Student: What surface of the target does this binder cover?

Tutor: The target is a PilZ domain-containing protein from Rhizobiaceae. The binder, an 86-residue helical minibinder, lays its second and third helices across the target's N-terminal helix, the loop after it, and a neighbouring patch of strands and loops. All structures and outcomes here are computed predictions, not laboratory measurements.

Student: The target sequence is: MPLEHVHDQLRLRHPKRSFVQYRIDRPGFVTPIGHHLSTAMRYTCLIRSISSAGAVLSINKALTLPENFYLEIHGIRDEIPCTEFKRDGEELVVRFNMFLDADFLDLVLGRTPQDHEA

The starting binder is: SLRMMLETLRTLKRTYLRIFRQGKSAEAKELARMFEFWMEQQIDEYERLIRAGSPAARREAVELYVDALDIIQIFADAYPEIIRGE

The two are predicted to dock like this:
Amino acid sequence: MPLEHVHDQLRLRHPKRSFVQYRIDRPGFVTPIGHHLSTAMRYTCLIRSISSAGAVLSINKALTLPENFYLEIHGIRDEIPCTEFKRDGEELVVRFNMFLDADFLDLVLGRTPQDHEA
Amino acid sequence: SLRMMLETLRTLKRTYLRIFRQGKSAEAKELARMFEFWMEQQIDEYERLIRAGSPAARREAVELYVDALDIIQIFADAYPEIIRGE
Repeated sequence: MPLEHVHDQLRLRHPKRSFVQYRIDRPGFVTPIGHHLSTAMRYTCLIRSISSAGAVLSINKALTLPENFYLEIHGIRDEIPCTEFKRDGEELVVRFNMFLDADFLDLVLGRTPQDHEA
Repeated sequence: SLRMMLETLRTLKRTYLRIFRQGKSAEAKELARMFEFWMEQQIDEYERLIRAGSPAARREAVELYVDALDIIQIFADAYPEIIRGE
């Protein structure tokens, strides 16, 4: 697909500008942005992968979200403003309205749970 | 100058975004949104670098500018293929 080719070319030719995807499989929540709903429902998601520019989420395929929402990552109190980039059933690709800075992304990556039984 | 480069990036973003938004298919619309996303983020980073003003930040801004020009070309090369499928 031409769009996948664009992504591949960006990653290959501009690694410093390309947003390396890290598989983290970390729980989170999405919250629709709405000024009338201070108690709006938070919807669970799985953050399959993340980069400085966006993430790939798994969500309930029946869930309908507005174009703009907040992403929360479990264990991190910051909310990340997001815009929908692409939706395909359970898969939701989001772009962050601002790049995550390197320190924040390092925090997300360094806090990824290891596969250990408790 | 670094300010002229910033103005050039803004001009190129507007010019190519206008072209890409003429595409009618869902794929063409996705290209335009993706292009807008990428260019907005590069321009914001460029502004941060020139505001920082250190010699290292200035070198990175020039590298970013060169990279941004090639990023534009990647999108521009894909657009004819996308609209040919319309």

Each mutant changes the parent sequence, meaning the best binder so far. What happens with F37E+Q42Y?

Tutor: Binder Phe37 rests on target Ala53 and Arg95, while Gln42 grazes target Arg17 and Phe19. The modelled interface deteriorates, and no reliable pose emerges. Trading a packed ring for a charge may be costly, though the two substitutions cannot be separated.

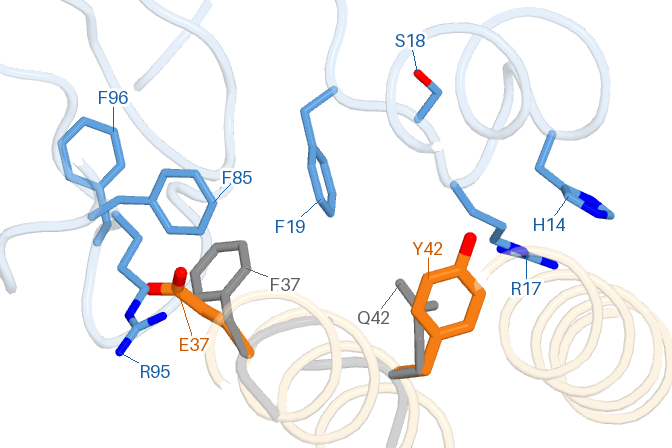
F37E+Q42Y near target Arg17, Phe19 and Arg95, with old side chains gray, new ones orange and target residues blue. The close-ups each come from a single predicted structure, whose polar contacts are dashed; the description keeps to bonds found in a majority of the models.

Student: What about Q42M+I82S?

Tutor: Binder Gln42 makes only those glancing contacts, and Ile82 lies against target Pro2 and Leu3. The modelled interface deteriorates, leaving the binder's placement uncertain. Serine may be too small and polar to cover that nonpolar tip.

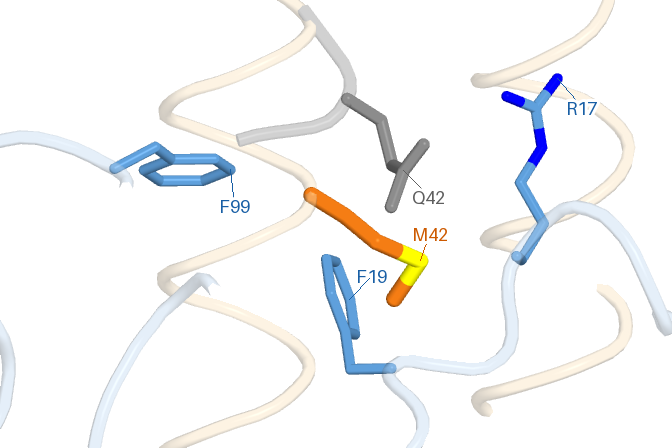
Q42M beside target Arg17, Phe19 and Phe99.

Student: And M34H+D70Q?

Tutor: Binder Met34 touches target Val6, His7 and Phe85. Asp70 forms a salt bridge with target Arg13 and a hydrogen bond with His14. Here the modelled interface deteriorates, with no dependable pose. Neutral glutamine cannot form that salt bridge, which may contribute.

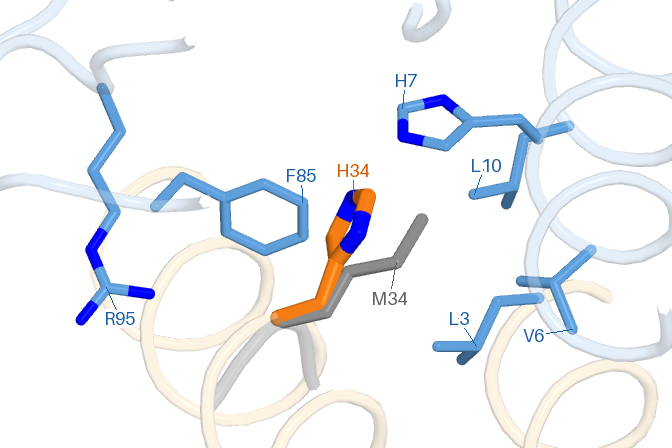
M34H among target Val6, His7 and Phe85.

Student: How does E27H+D70S+F75M fare?

Tutor: Besides Asp70, this replaces binder Glu27, which sits on target Pro2 and Leu3, and Phe75, which sits on target Val6 and Leu10. The modelled interface deteriorates sharply. No pose is trustworthy, but losing a charge pair and a ring along one target helix is a plausible cause.

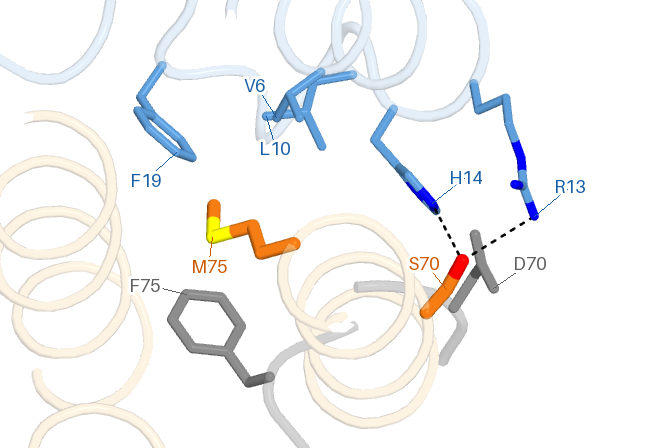
D70S+F75M with target Val6, Leu10, Arg13 and His14.

Student: What does Q41S+L64I+P80V do?

Tutor: Binder Gln41 contacts target Phe99, Leu64 contacts target Arg17, and Pro80 has no steady partner. The modelled interface improves, and this becomes the parent sequence. Ser41 touches both target Phe19 and Phe99, Ile64 only brushes target Arg17, and Val80 stays clear. Binder Glu63 also gains a salt bridge to that arginine. Perhaps the small serine lets its helix settle closer, but no substitution earns the credit alone.

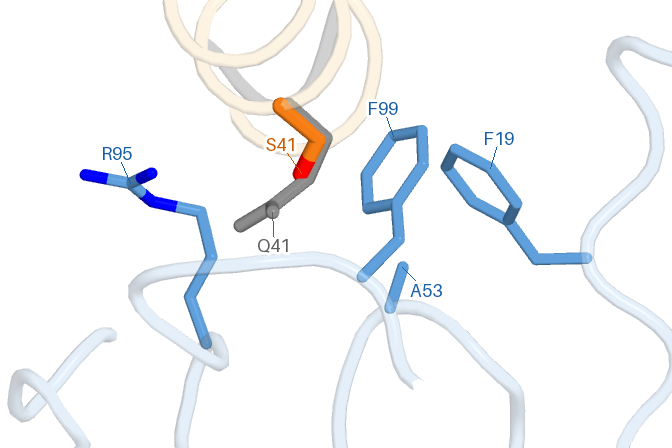
Q41S near target Phe19 and Phe99.

Student: And W38I+E81Q?

Tutor: Binder Trp38 lies on target Arg17 and Phe19, hydrogen bonding to the arginine's backbone, and Glu81 touches target Pro2. The modelled interface improves, so both substitutions join the parent sequence. Ile38 keeps only target Phe19, and Gln81 keeps target Pro2. Contacts are lost overall, so they do not explain the gain.

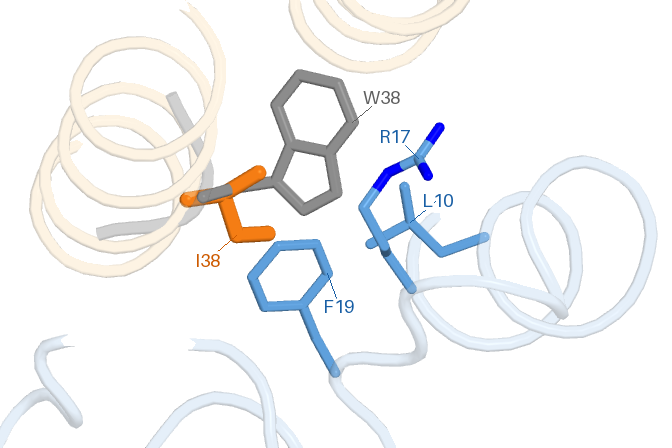
W38I beside target Leu10, Arg17 and Phe19.

Student: What comes of L31V+M34T+D70S?

Tutor: Binder Leu31 meets target Leu3, Met34 meets target His7, and Asp70 holds target Arg13 and His14. The modelled interface deteriorates greatly. Val31 loses contact, Thr34 shifts to target Leu3, and Ser70 keeps the hydrogen bond but not the salt bridge. Shorter reach and the missing charge probably both matter.

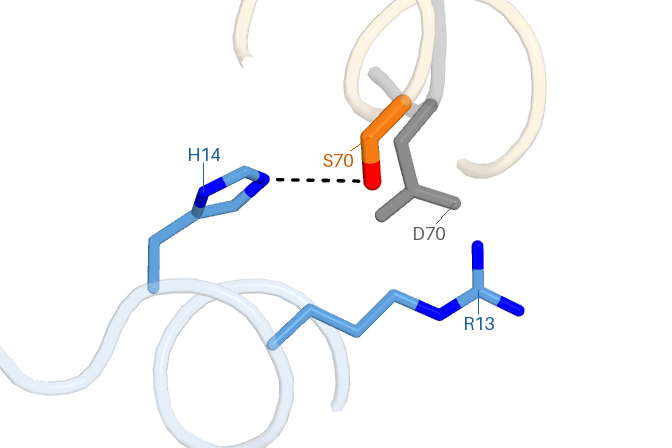
D70S facing target Arg13 and His14.

Student: How about F37Y+Q42V+F75L?

Tutor: Binder Phe37 now nestles among target Phe19, Ala53, Phe85, Val93 and Arg95. Gln42 makes glancing contacts, and Phe75 covers target Val6 and Leu10. The modelled interface deteriorates markedly. Tyr37 hydrogen bonds to the backbone of target Ala53 and Gly54 but leaves Phe19, which binder Val42 now touches. Leu75 keeps only target Val6. The new hydrogen bonds may not repay the disturbed packing.

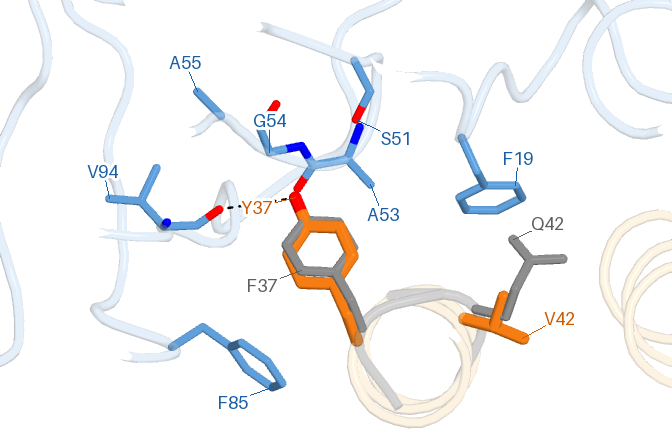
F37Y+Q42V with target Phe19, Ala53, Gly54 and Phe85.

Student: What happens with D44N+F75I?

Tutor: Binder Asp44 forms a salt bridge with target Arg95, and Phe75 covers target Val6 and Leu10. The modelled interface deteriorates severely, and the binder adopts a different pose. Asn44 grazes target His74, while Ile75 has no steady partner. Neutralising the acid may remove an anchor.

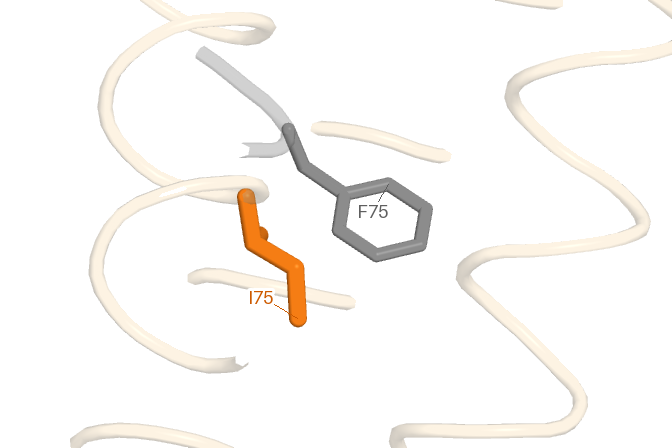
F75I on the binder, with no target residue near enough to draw.

Student: And E27F+S41E+I74E?

Tutor: Binder Glu27 touches target Pro2 and Leu3, Ser41 touches target Phe19, and Ile74 lies along target Val6, Gln9 and Arg13. The modelled interface deteriorates steeply, with no credible pose. Burying charges is expensive, and two new glutamates would probably face largely nonpolar surfaces.

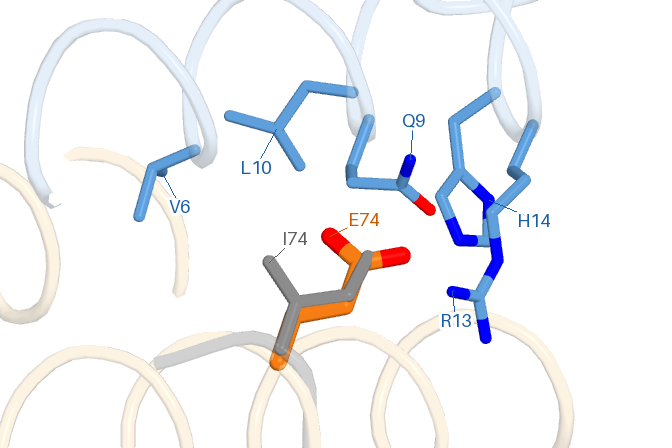
I74E alongside target Val6, Gln9, Leu10 and Arg13.

Student: What about E27Q+M34L?

Tutor: Binder Glu27 rests on target Pro2 and Leu3, and Met34 on target His7. The modelled interface deteriorates substantially. Gln27 merely skims the target's first three residues, and Leu34 skims target Val6 and His7. Binder Glu63 also loses its salt bridge to target Lys16. Even conservative substitutions seem able to loosen this region.

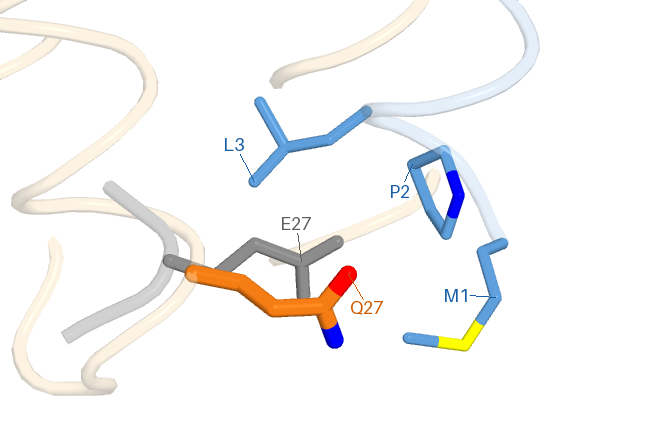
E27Q near target Met1, Pro2 and Leu3.

Student: How does D44L+I64L+F75Y do?

Tutor: Binder Asp44 pairs with target Arg95, Ile64 leans on target Arg17, and Phe75 covers target Val6 and Leu10. The modelled interface deteriorates by a wide margin. Each leucine touches the same arginine as before, but the salt bridge is gone, and Tyr75 reaches only target Val6. The lost acid is again a suspect.

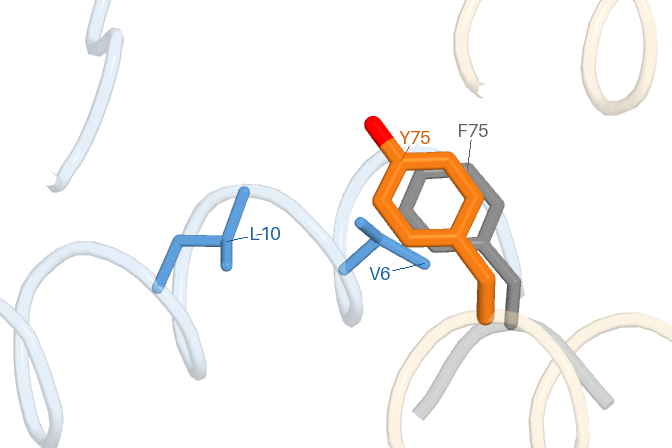
F75Y beside target Val6 and Leu10.

Student: And E30M+I64R?

Tutor: Binder Glu30 contacts target Leu3, and Ile64 contacts target Arg17. With this pair the modelled interface deteriorates sharply, and the placement is unreliable. Repulsion between the new arginine and the target's is a reasonable guess.

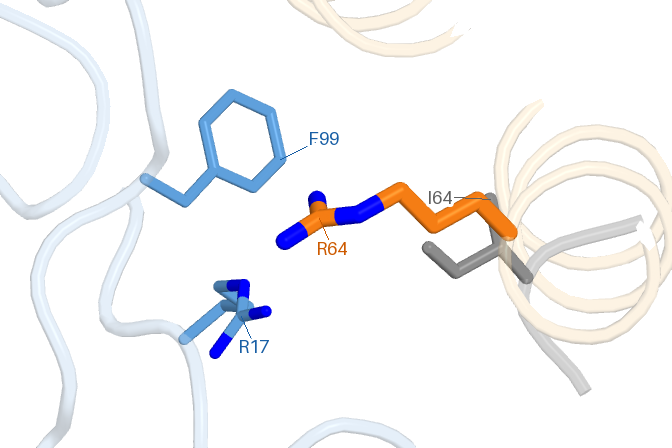
I64R with target Arg17 and Phe99.

Student: What comes of T8R+D44E+F75I?

Tutor: Binder Thr8, in the first helix, has no steady target contact. Asp44 pairs with target Arg95, and Phe75 covers target Val6 and Leu10. The modelled interface improves, and all three enter the parent sequence. Glu44 keeps the salt bridge, Ile75 just brushes target Val6, and Arg8 stays off the interface. Binder Ala78 gains contact with target Pro2. Comparison with D44N+F75I suggests that the charge at 44 matters more than the ring at 75, although T8R could contribute.

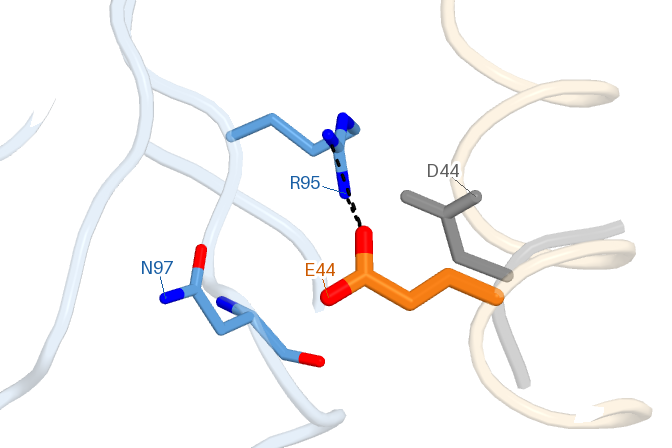
D44E beside target Arg95 and Asn97.

Student: What does E27P+I64R+I71N do?

Tutor: Binder Glu27 sits on target Pro2 and Leu3, Ile64 on target Arg17, and Ile71 on target Leu10 and His14. The modelled interface deteriorates heavily, without a reliable pose. Proline may strain the helix, arginine may repel the target's own, and asparagine may weaken nonpolar packing.

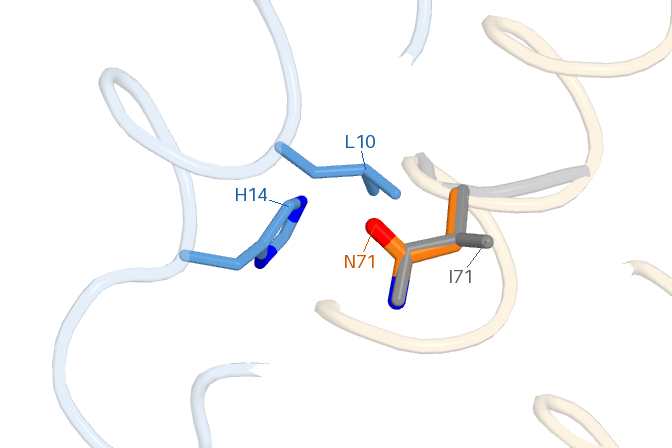
I71N near target Leu10 and His14.

Student: And E27P+E30Q+D70E?

Tutor: Binder Glu27 and Glu30 both touch target Leu3, while Asp70 engages target Arg13 and His14. The modelled interface deteriorates greatly, and no convincing pose appears. The proline could be responsible, or glutamate may be too long for position 70 despite keeping the charge.

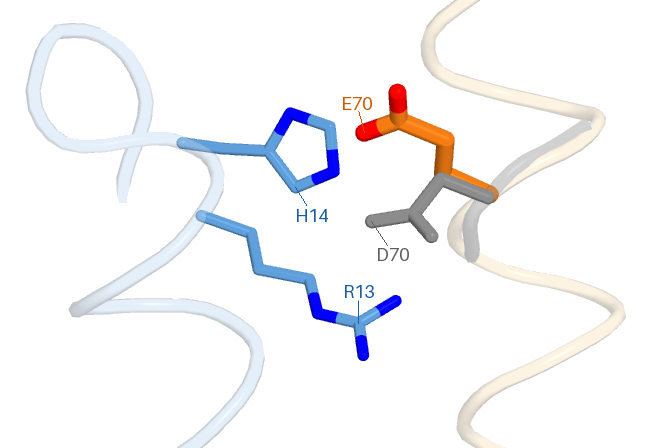
D70E facing target Arg13 and His14.

Student: How about E27F+R48I?

Tutor: Binder Glu27 lies on target Pro2 and Leu3, and Arg48 on target Met98. The modelled interface deteriorates markedly. Phe27 keeps only target Leu3, Ile48 loses contact, and binder Ala78 and Gln81 leave target Pro2. Both edges of the interface appear to loosen.

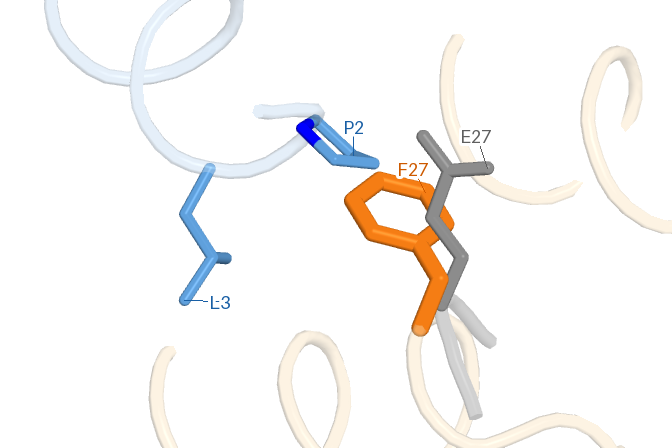
E27F beside target Pro2 and Leu3.

Student: What happens with E45D+I64F?

Tutor: Binder Glu45 touches target Phe99, and Ile64 touches target Arg17. The modelled interface deteriorates severely. Both contacts survive, and Asp45 adds a hydrogen bond to target Ser18. However, binder Glu60 and Glu63 lose their salt bridges to target Arg17 and Lys16, and binder Glu30 nears the like-charged target Glu91. The substitutions may shift the binder enough to upset its charge pairing.

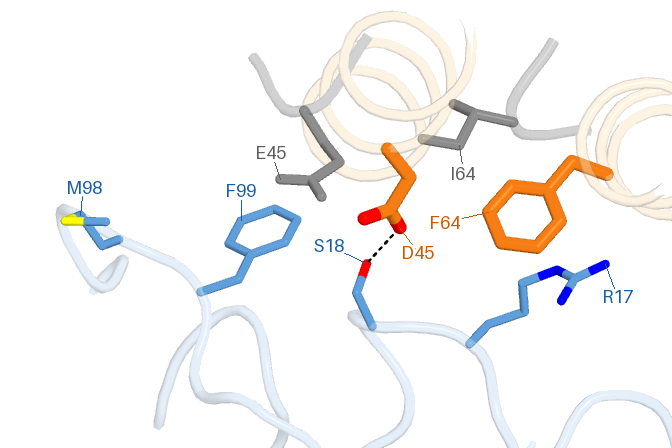
E45D+I64F with target Arg17, Ser18, Met98 and Phe99.

Student: Which design is best overall?

Tutor: The one carrying T8R+W38I+Q41S+D44E+L64I+F75I+P80V+E81Q, whose interface is confidently modelled and predicted to be far better than the starting one. Its sequence is: SLRMMLERLRTLKRTYLRIFRQGKSAEAKELARMFEFIMESQIEEYERLIRAGSPAARREAVEIYVDALDIIQIIADAYVQIIRGE

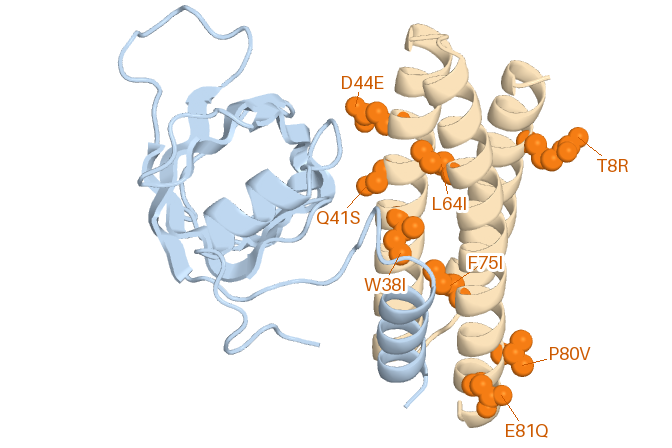
The final complex, with the target pale blue, the binder pale orange and side chains that differ from the start as orange spheres.

Student: So what does this target want from a binder?

Tutor: The predictions favor nonpolar packing bordered by acids that meet the target's positive charges. Binder Glu40 and Glu44 pair with target Arg95, Glu60 and Asp67 with target Arg17, Glu63 with target Lys16, and Asp70 with target Arg13. For packing, they favor binder Phe37 in the patch around target Phe19 and Phe85, with Ile38 and a small Ser41 nearby, and Ile64 against target Arg17. Binder Glu27, Leu31, Met34, Ile71 and Ile74 cover the target's N-terminal helix. Large rings are dispensable at binder positions 38 and 75.

Every mutant combines substitutions, so single-position rules remain inferences. Still, the predictions favor avoiding neutral residues at binder positions 44 and 70, acids at 41 and 74, arginine or a bulky ring at 64, and replacements for Glu27, Met34 or Phe37.